A nanobody against a PIN domain-containing protein

The target is a PIN domain-containing protein from Gammaproteobacteria.

Target sequence: MIHFDTNALIALPHWARAGHPLVKRVVQGEAAAVCAAVWYEYLLGPLADGESELAHAFLSGRVEPMLEEDAVLGAELFNAAGRRRTLRTDALIAAAAIRAGADFVTLNVTDFQPFVVHGLRLVPASLA

Starting nanobody, numbered sequentially: QVQLVETGGGLVQAGGSLRLSCAASGRTHGLLVMAWFRQAPGTEREFVALIFIDGTTDYADSVKGRFVISRDNDKNMAYLQMNSLKSEDTAIYYCGASTIDSGGTEREEEDYAYWGQGTQVTVSS

Backbone model:
């Protein structure tokens, strides 16, 4: 199971053309998903016609609901990371990925690093 | 909805250095690609450099080894470090951005949906 952050989902067409290892894992049958908070951020766009449909198809429609337990864990993650305002949404996204037991891919590794000690599994996404 | 503002242009002697910045604002939940183009009088906009959200870069042959593009995704900034400047680098430099994959090389003006106002770079002998 792979969970994508918003910036990774945006990079996806570029990664597909480049033959990125994460795209290969999904094409070979590994489940790919996002939480609803990521999907919301992605849909804010702007997007080209058909772009959201292609992303949704790549995920096989796996847009996971946010649950009460995600709010509880997300608040704990946020508080443990020093209550930095820029991490409010990131903590919630991390909580959903932890609940799913997923490999989490983001281009903003620094912001998610504090959550690793609490069970977040970060995977490298950068090609550079 | 995306706005780009370039800064850092000016007058510099040949062999000198200059650093351009491009600040993106508006709905910027990740710009897939940011780029620098330049335009000298009587010419069309010319590709200079690009950088994707994942840090992948590409350069025009005329600037390879002299110019370095970088970005800060947290601040929605792109930068162009220009070293060993030559008189032929004199131009208005424009920041371009796109939220979507063009399906092409991203080296063409039409591949970019958003543009800044430009900043003048003048290289004197």
């Amino acid at each position: 199971m792979i969970h994508f952050d918003t910036n990774a989902l945006i990079a996806l067409p570029h990664w597909a053309r480049a033959g990125h290892p994460l795209v290969k894992r999904v094409v070979q049958g590994e489940a790919a998903a996002v939480c609803a908070a990521v999907w919301y951020e992605y849909l804010l766009g702007p997007l080209a016609d058909g772009e959201s449909e292609l992303a949704h198809a790549f995920l096989s429609g796996r847009v996971e609901p946010m649950l009460e337990e995600d709010a509880v864990l997300g608040a704990e993650l946020f508080n443990a990371a020093g209550r930095r305002r820029t991490l409010r949404t990131d903590a919630l996204i991390a909580a959903a990925a932890i609940r799913a037991g997923a490999d989490f891919v983001t281009l903003n590794v620094t912001d998610f690093q504090p959550f690793v000690v609490h069970g977040l599994r970060l995977v490298p996404a950068s090609l550079a | 909805q995306v706005q780009l503002v370039e800064t850092g242009g000016g007058l510099v002697q040949a062999g000198g250095s200059l650093r351009l910045s491009c600040a993106a604002s508006g709905r910027t939940h990740g710009l897939l690609v940011m780029a620098w183009f330049r335009q000298a009088p009587g010419t069309e906009r010319e590709f200079v450099a690009l950088i994707f959200i994942d840090g992948t870069t590409d350069y025009a042959d005329s600037v390879k080894g002299r110019f370095v593009i970088s970005r800060d995704n947290d601040k929605n900034m792109a930068y162009l470090q220009m070293n060993s400047l030559k008189s032929e680098d004199t131009a208005i430099y424009y920041c371009g951005a796109s939220t979507i994959d063009s399906g092409g090389t991203e080296r063409e003006e039409e591949d970019y949906a958003y543009w800044g106002q430009g900043t003048q770079v003048t290289v004197s002998s």

All structures and effects on binding come from a prediction model, not from measurement.

The first candidate combines p.Gly30Tyr, p.Ile53Ala and p.Gly104Arg, which appear to impair predicted binding severely. In the parent, Ile53 of CDR2 rests against the target's Asn7, Ala11 and Leu107, while Gly104 of CDR3 hydrogen-bonds through its backbone to the target's Arg17. Alanine may leave a gap, and arginine may repel Arg17, but no reliable complex emerges to test either idea.

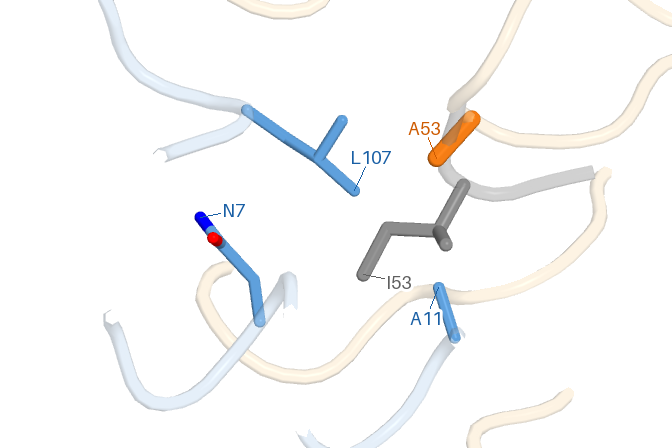
The site of p.Ile53Ala near Asn7, Ala11 and Leu107, with the old side chain gray, the new one orange and target residues blue. Here and below, any dashes link polar atoms that lie close in one sampled model; only those that persist from model to model count as bonds in the text.

For p.Gly30Met, p.Thr56Ile and p.Gly104Ala, the predicted call is much worse. The parent's Gly30 in CDR1 grazes the target's Ile10, and Thr56 in CDR2 lies against its His14. Replacing glycines adds bulk and restricts the backbone, but with the binding position now uncertain, no single cause can be identified.

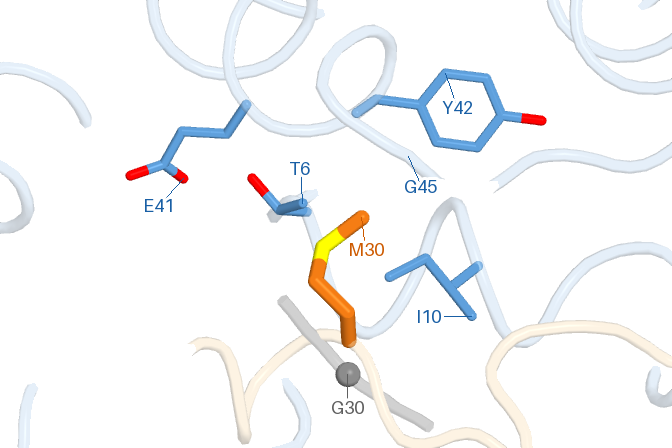
The site of p.Gly30Met with target Thr6, Ile10, Glu41, Tyr42 and Gly45.

The modelled interface after p.Ile53Thr and p.Gly103Val is plausibly far less stable, and the nanobody has no dependable placement. Threonine makes position 53 smaller and more polar beside the target's Ala11 and Leu107. Valine may also stiffen CDR3, where Gly103 only brushes the target's Arg17.

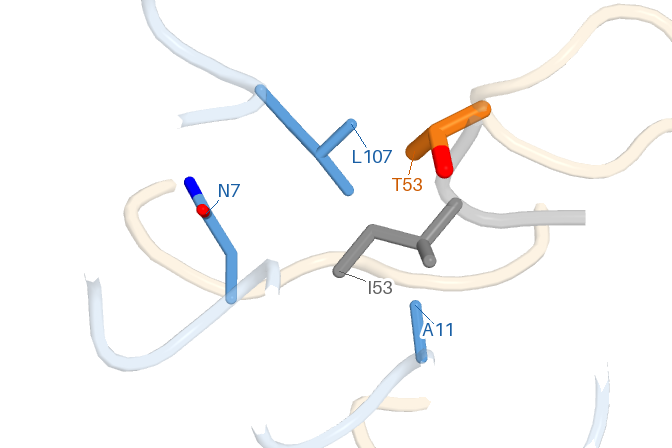
The site of p.Ile53Thr with target Asn7, Ala11 and Leu107.

On its own, p.Leu32Glu appears to weaken predicted binding greatly. Leu32 of CDR1 makes a hydrophobic contact with the target's Ile10, and with glutamate the model cannot settle on a complex. Burying a charge against this nonpolar side chain is probably too costly.

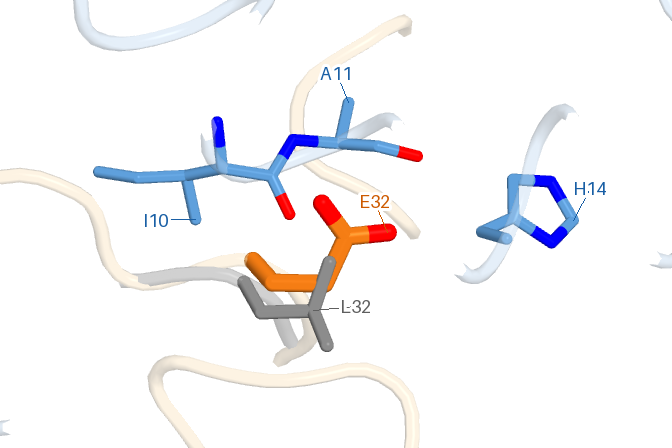
The site of p.Leu32Glu with target Ile10, Ala11 and His14.

The single mutation p.Phe52Ile draws a computed call of much worse. Phe52 in CDR2 leans on the target's His14, and isoleucine yields no trustworthy arrangement. Both are hydrophobic, so the flat aromatic ring is likely what matters against histidine.

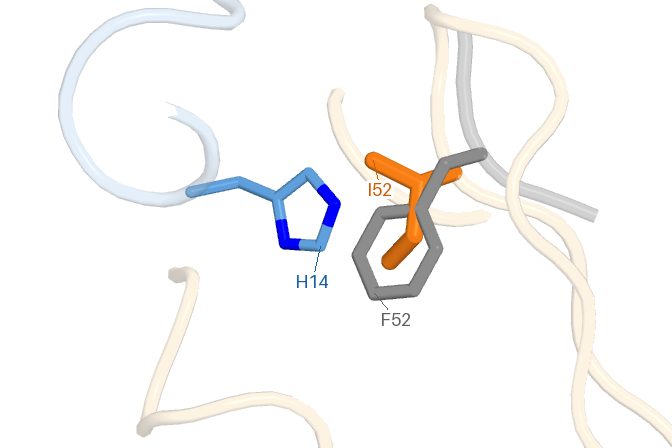
The site of p.Phe52Ile with target His14.

After p.Arg27Ile, p.Phe52Tyr and p.Glu106Asp, the modelled interface is plausibly more stable. In CDR1, Ile27 settles on the target's Pro46, which arginine only skimmed. Tyr52 keeps the ring against the target's His14 and adds a hydrogen bond to Arg17, while Asp106 preserves glutamate's salt bridge to that arginine. The nanobody's Thr28 also engages the target's Leu44 and Gly45, though framework Asp74 loses its hydrogen bond to Asn108. The credit cannot be divided, and all three mutations pass into the new parent.

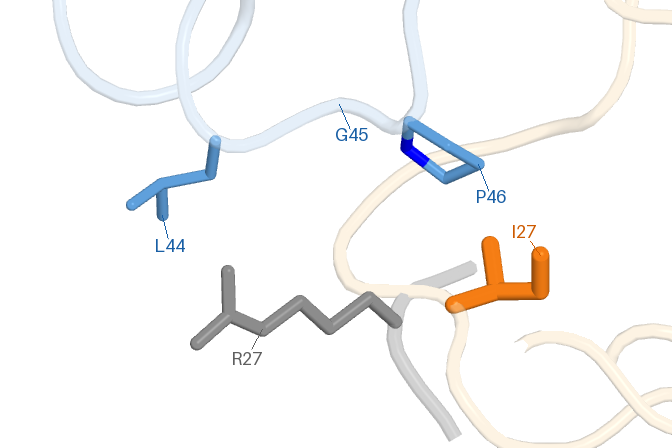
The site of p.Arg27Ile with target Leu44, Gly45 and Pro46.

Together, p.Thr99Lys and p.Tyr114Trp in CDR3 appear to leave predicted binding unchanged. Lysine gives up threonine's contact with the target's Pro46 and merely grazes Ala48, and tryptophan loses tyrosine's faint touch on Pro46. The nanobody's Asp101 also leaves the target's Pro13. These contacts seem dispensable here, and the parent stays.

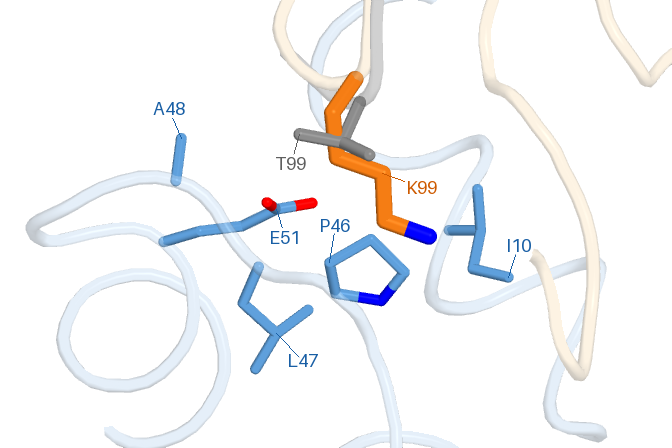
The site of p.Thr99Lys with target Ile10, Pro46, Leu47, Ala48 and Glu51.

For p.Ile100Ser in CDR3, the predicted call is better. Isoleucine presses against the target's Ala48 and Glu51, whereas serine hardly reaches them. A small polar group may be easier to accommodate beside the charged glutamate, although the contacts alone do not explain the gain. Ser100 is carried forward.

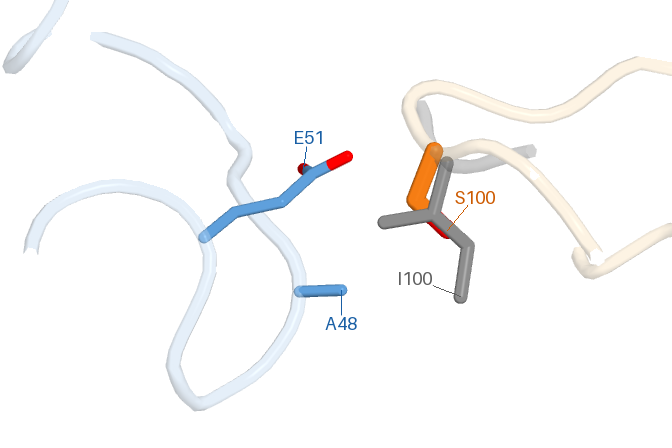
The site of p.Ile100Ser with target Ala48 and Glu51.

With p.Thr99Pro and p.Asp101Ser, the computed interface is plausibly more stable. Position 99 shifts from the target's Pro46 to Leu47 and Ala48, while Ser101 gives up aspartate's salt bridge to Arg17 and most of its contact with Pro13. The nanobody's Leu31 and Tyr114 now rest on Pro46, and Leu32 reaches Pro13. Proline may shape CDR3 so that broader nonpolar contact outweighs the lost charge pair, though neither mutation is tested alone. Both join the parent.

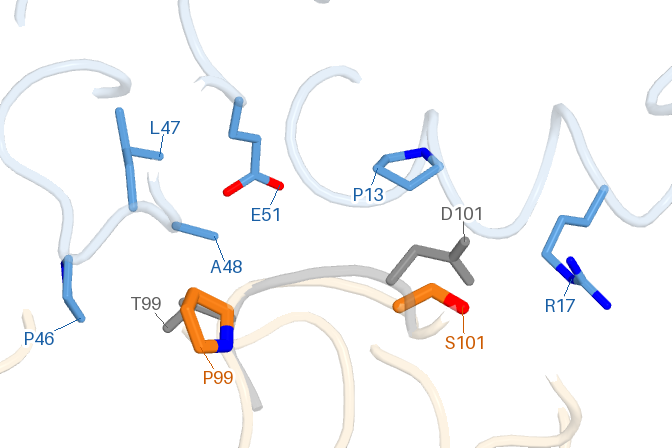
The sites of p.Thr99Pro and p.Asp101Ser with target Pro13, Arg17, Pro46, Leu47, Ala48 and Glu51.

The pair p.Thr28Ala and p.Val33Leu appears to have no effect on predicted binding. Ala28 sits closer than threonine to the target's Leu44 and forms a backbone hydrogen bond with Gly45, while position 33 makes no lasting contact in either form. The nanobody's His29 trades the target's Glu41 for Ile10 and Tyr42. The rearrangement brings no net benefit and is not kept.

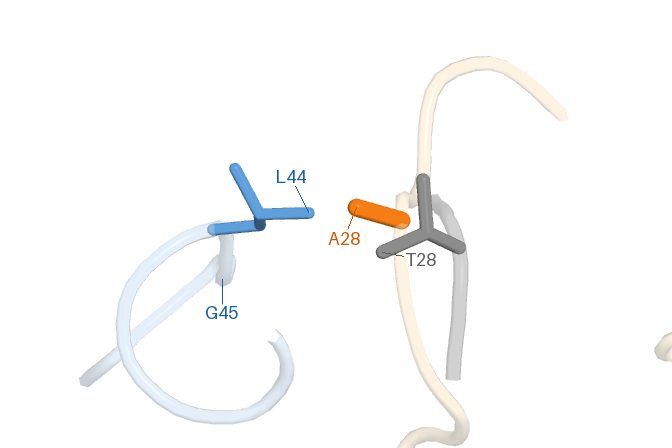
The site of p.Thr28Ala with target Leu44 and Gly45.

For p.Leu31Pro and p.Ile53Tyr, the computed call is much worse. The parent's Leu31 covers the target's Pro46, and Ile53 fits among Asn7, Ile10, Ala11 and Leu107. Proline could distort CDR1 and tyrosine could overfill the space at 53, but the prediction is too uncertain to show either.

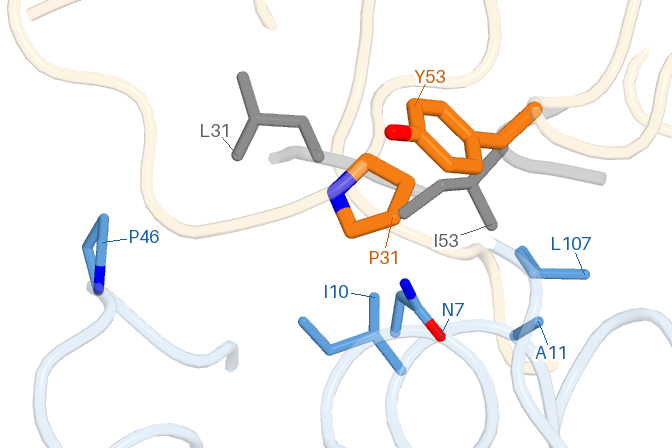
The sites of p.Ile53Tyr and p.Leu31Pro with target Asn7, Ile10, Ala11, Pro46 and Leu107.

The modelled interface after p.Thr28Ile and p.Gly30Asp is plausibly less stable. Ile28 gains contact with the target's Leu44, but Asp30 brings a charge close to its nonpolar Ile10. The nanobody's His29 again swaps Glu41 for Ile10 and Tyr42, and Tyr114 leaves Pro46. That same histidine shift came without penalty earlier, so the aspartate or the lost Pro46 contact seems a likelier cause.

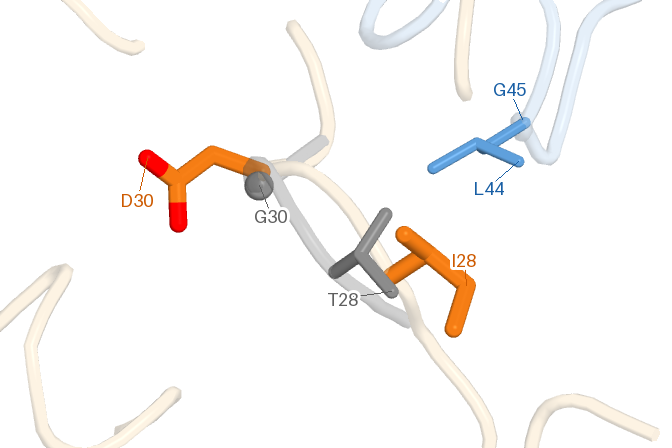
The site of p.Thr28Ile with target Leu44 and Gly45.

Introducing p.Thr28Phe and p.His29Tyr appears to impair predicted binding severely, leaving no credible complex. In the parent, Thr28 skims the target's Leu44 and Gly45, and His29 nestles against Thr6 and Glu41. Larger rings at these adjacent positions may crowd CDR1 away from the surface.

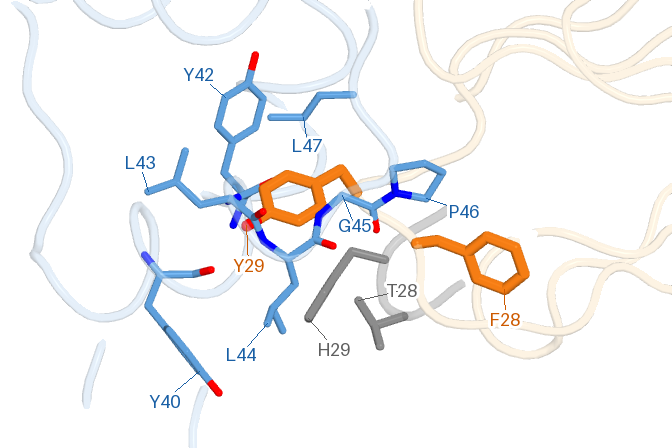
The sites of p.His29Tyr and p.Thr28Phe, overlaid on the parent's pose, with target Tyr40 and Tyr42 through Leu47.

For p.Ile53Thr, p.Gly103Lys and p.Gly104Phe, the predicted call is much worse. Thr53 loses the target's Asn7 and only brushes Ile10, Ala11 and Leu107. Phe104 loses glycine's backbone hydrogen bond to the target's Arg17, and Lys103 places a like charge near that arginine. The nanobody's His29 gains contact with Ile10, which apparently cannot make up for the loosening in CDR2 and CDR3.

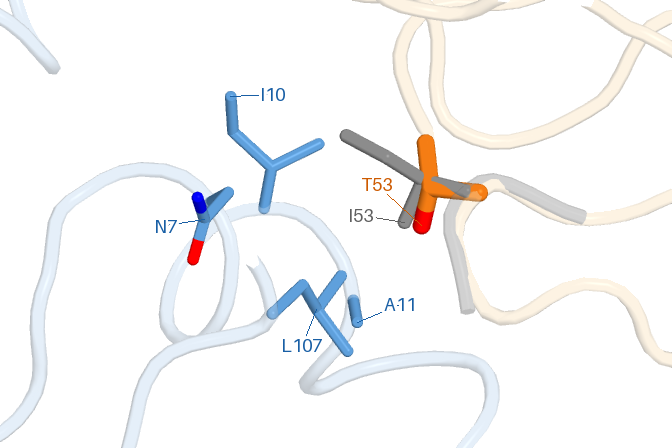
The site of p.Ile53Thr with target Asn7, Ile10, Ala11 and Leu107.

After p.Ser100Arg, p.Gly103Ala and p.Tyr114Glu, the computed interface is plausibly as stable as before. Arg100 stretches across the target's Ile10, Tyr42, Gly45 and Leu47, hydrogen-bonding to the backbone of Tyr42 and Gly45, and the nanobody's Ser101 bonds to Glu51. However, Glu114 and Leu31 are no longer on the target's Pro46, and Pro99 moves there from Leu47 and Ala48. Ala103, like glycine, only grazes Arg17. Gains and losses seem to cancel, so the parent is retained.

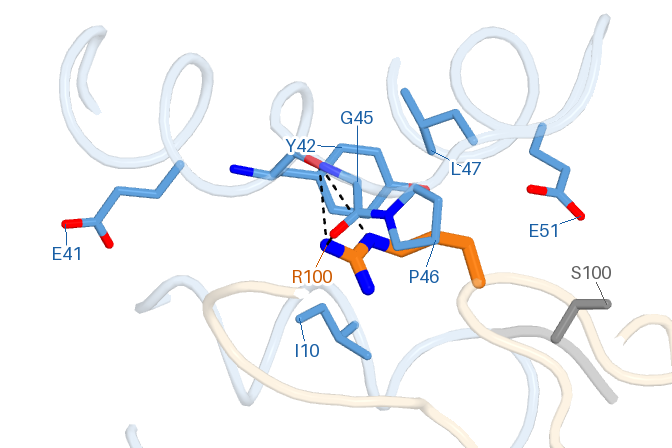
The site of p.Ser100Arg with target Ile10, Glu41, Tyr42, Gly45, Pro46, Leu47 and Glu51.

The combination of p.Ile53Ser, p.Pro99Glu and p.Ser100Thr appears to weaken predicted binding greatly. Serine removes the hydrophobic bulk facing the target's Ile10, Ala11 and Leu107, and glutamate puts a charge where proline met Leu47 and Ala48. Threonine is a milder change at a light contact. No convincing complex forms, and the effects cannot be separated.

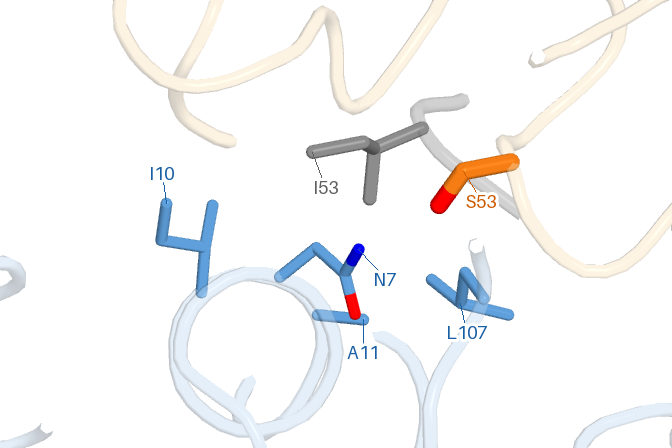
The site of p.Ile53Ser with target Asn7, Ile10, Ala11 and Leu107.

The best design overall carries p.Arg27Ile, p.Phe52Tyr, p.Thr99Pro, p.Ile100Ser, p.Asp101Ser and p.Glu106Asp. It is predicted to bind far better than the starting nanobody, with a confidently modelled interface.

Final sequence: QVQLVETGGGLVQAGGSLRLSCAASGITHGLLVMAWFRQAPGTEREFVALIYIDGTTDYADSVKGRFVISRDNDKNMAYLQMNSLKSEDTAIYYCGASPSSSGGTDREEEDYAYWGQGTQVTVSS

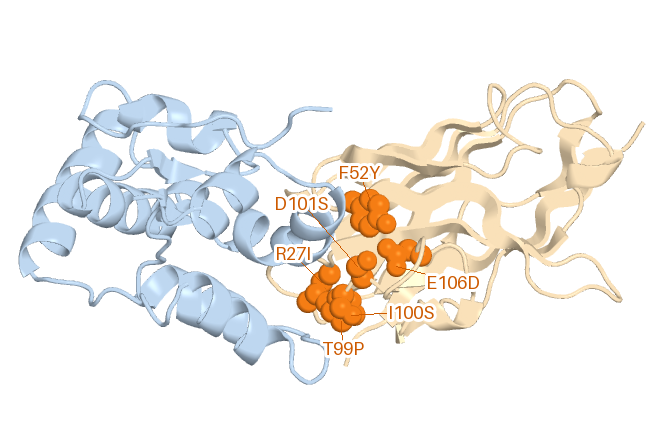
The final complex, with the target pale blue, the nanobody pale orange and the mutated side chains as orange spheres.

The predictions favor a binder that covers two largely nonpolar areas of this target. On the helical surface around Ile10 and Ala11, they favor leucine at nanobody position 32 and isoleucine at 53, with an aromatic ring at 52 against the target's His14. Asp54 and Thr56 hydrogen-bond to the target's Trp15 and His14, and His29 meets its Thr6 and Glu41. On the target's loop, Pro46 is surrounded by the nanobody's Val2, Ile27, Leu31 and Tyr114, while Pro99 covers Leu47 and Ala48, and serine is preferred to isoleucine at 100. The target's Arg17 keeps its hydrogen bond to the Gly104 backbone, but the salt bridges to it do not persist in the best design.

The clearest things to avoid are a charge at 32 and loss of the ring at 52. Every candidate replacing Gly30, Ile53 or Gly104 is also predicted to bind worse, though always alongside other mutations, so the predictions favor keeping those residues without establishing each one's share.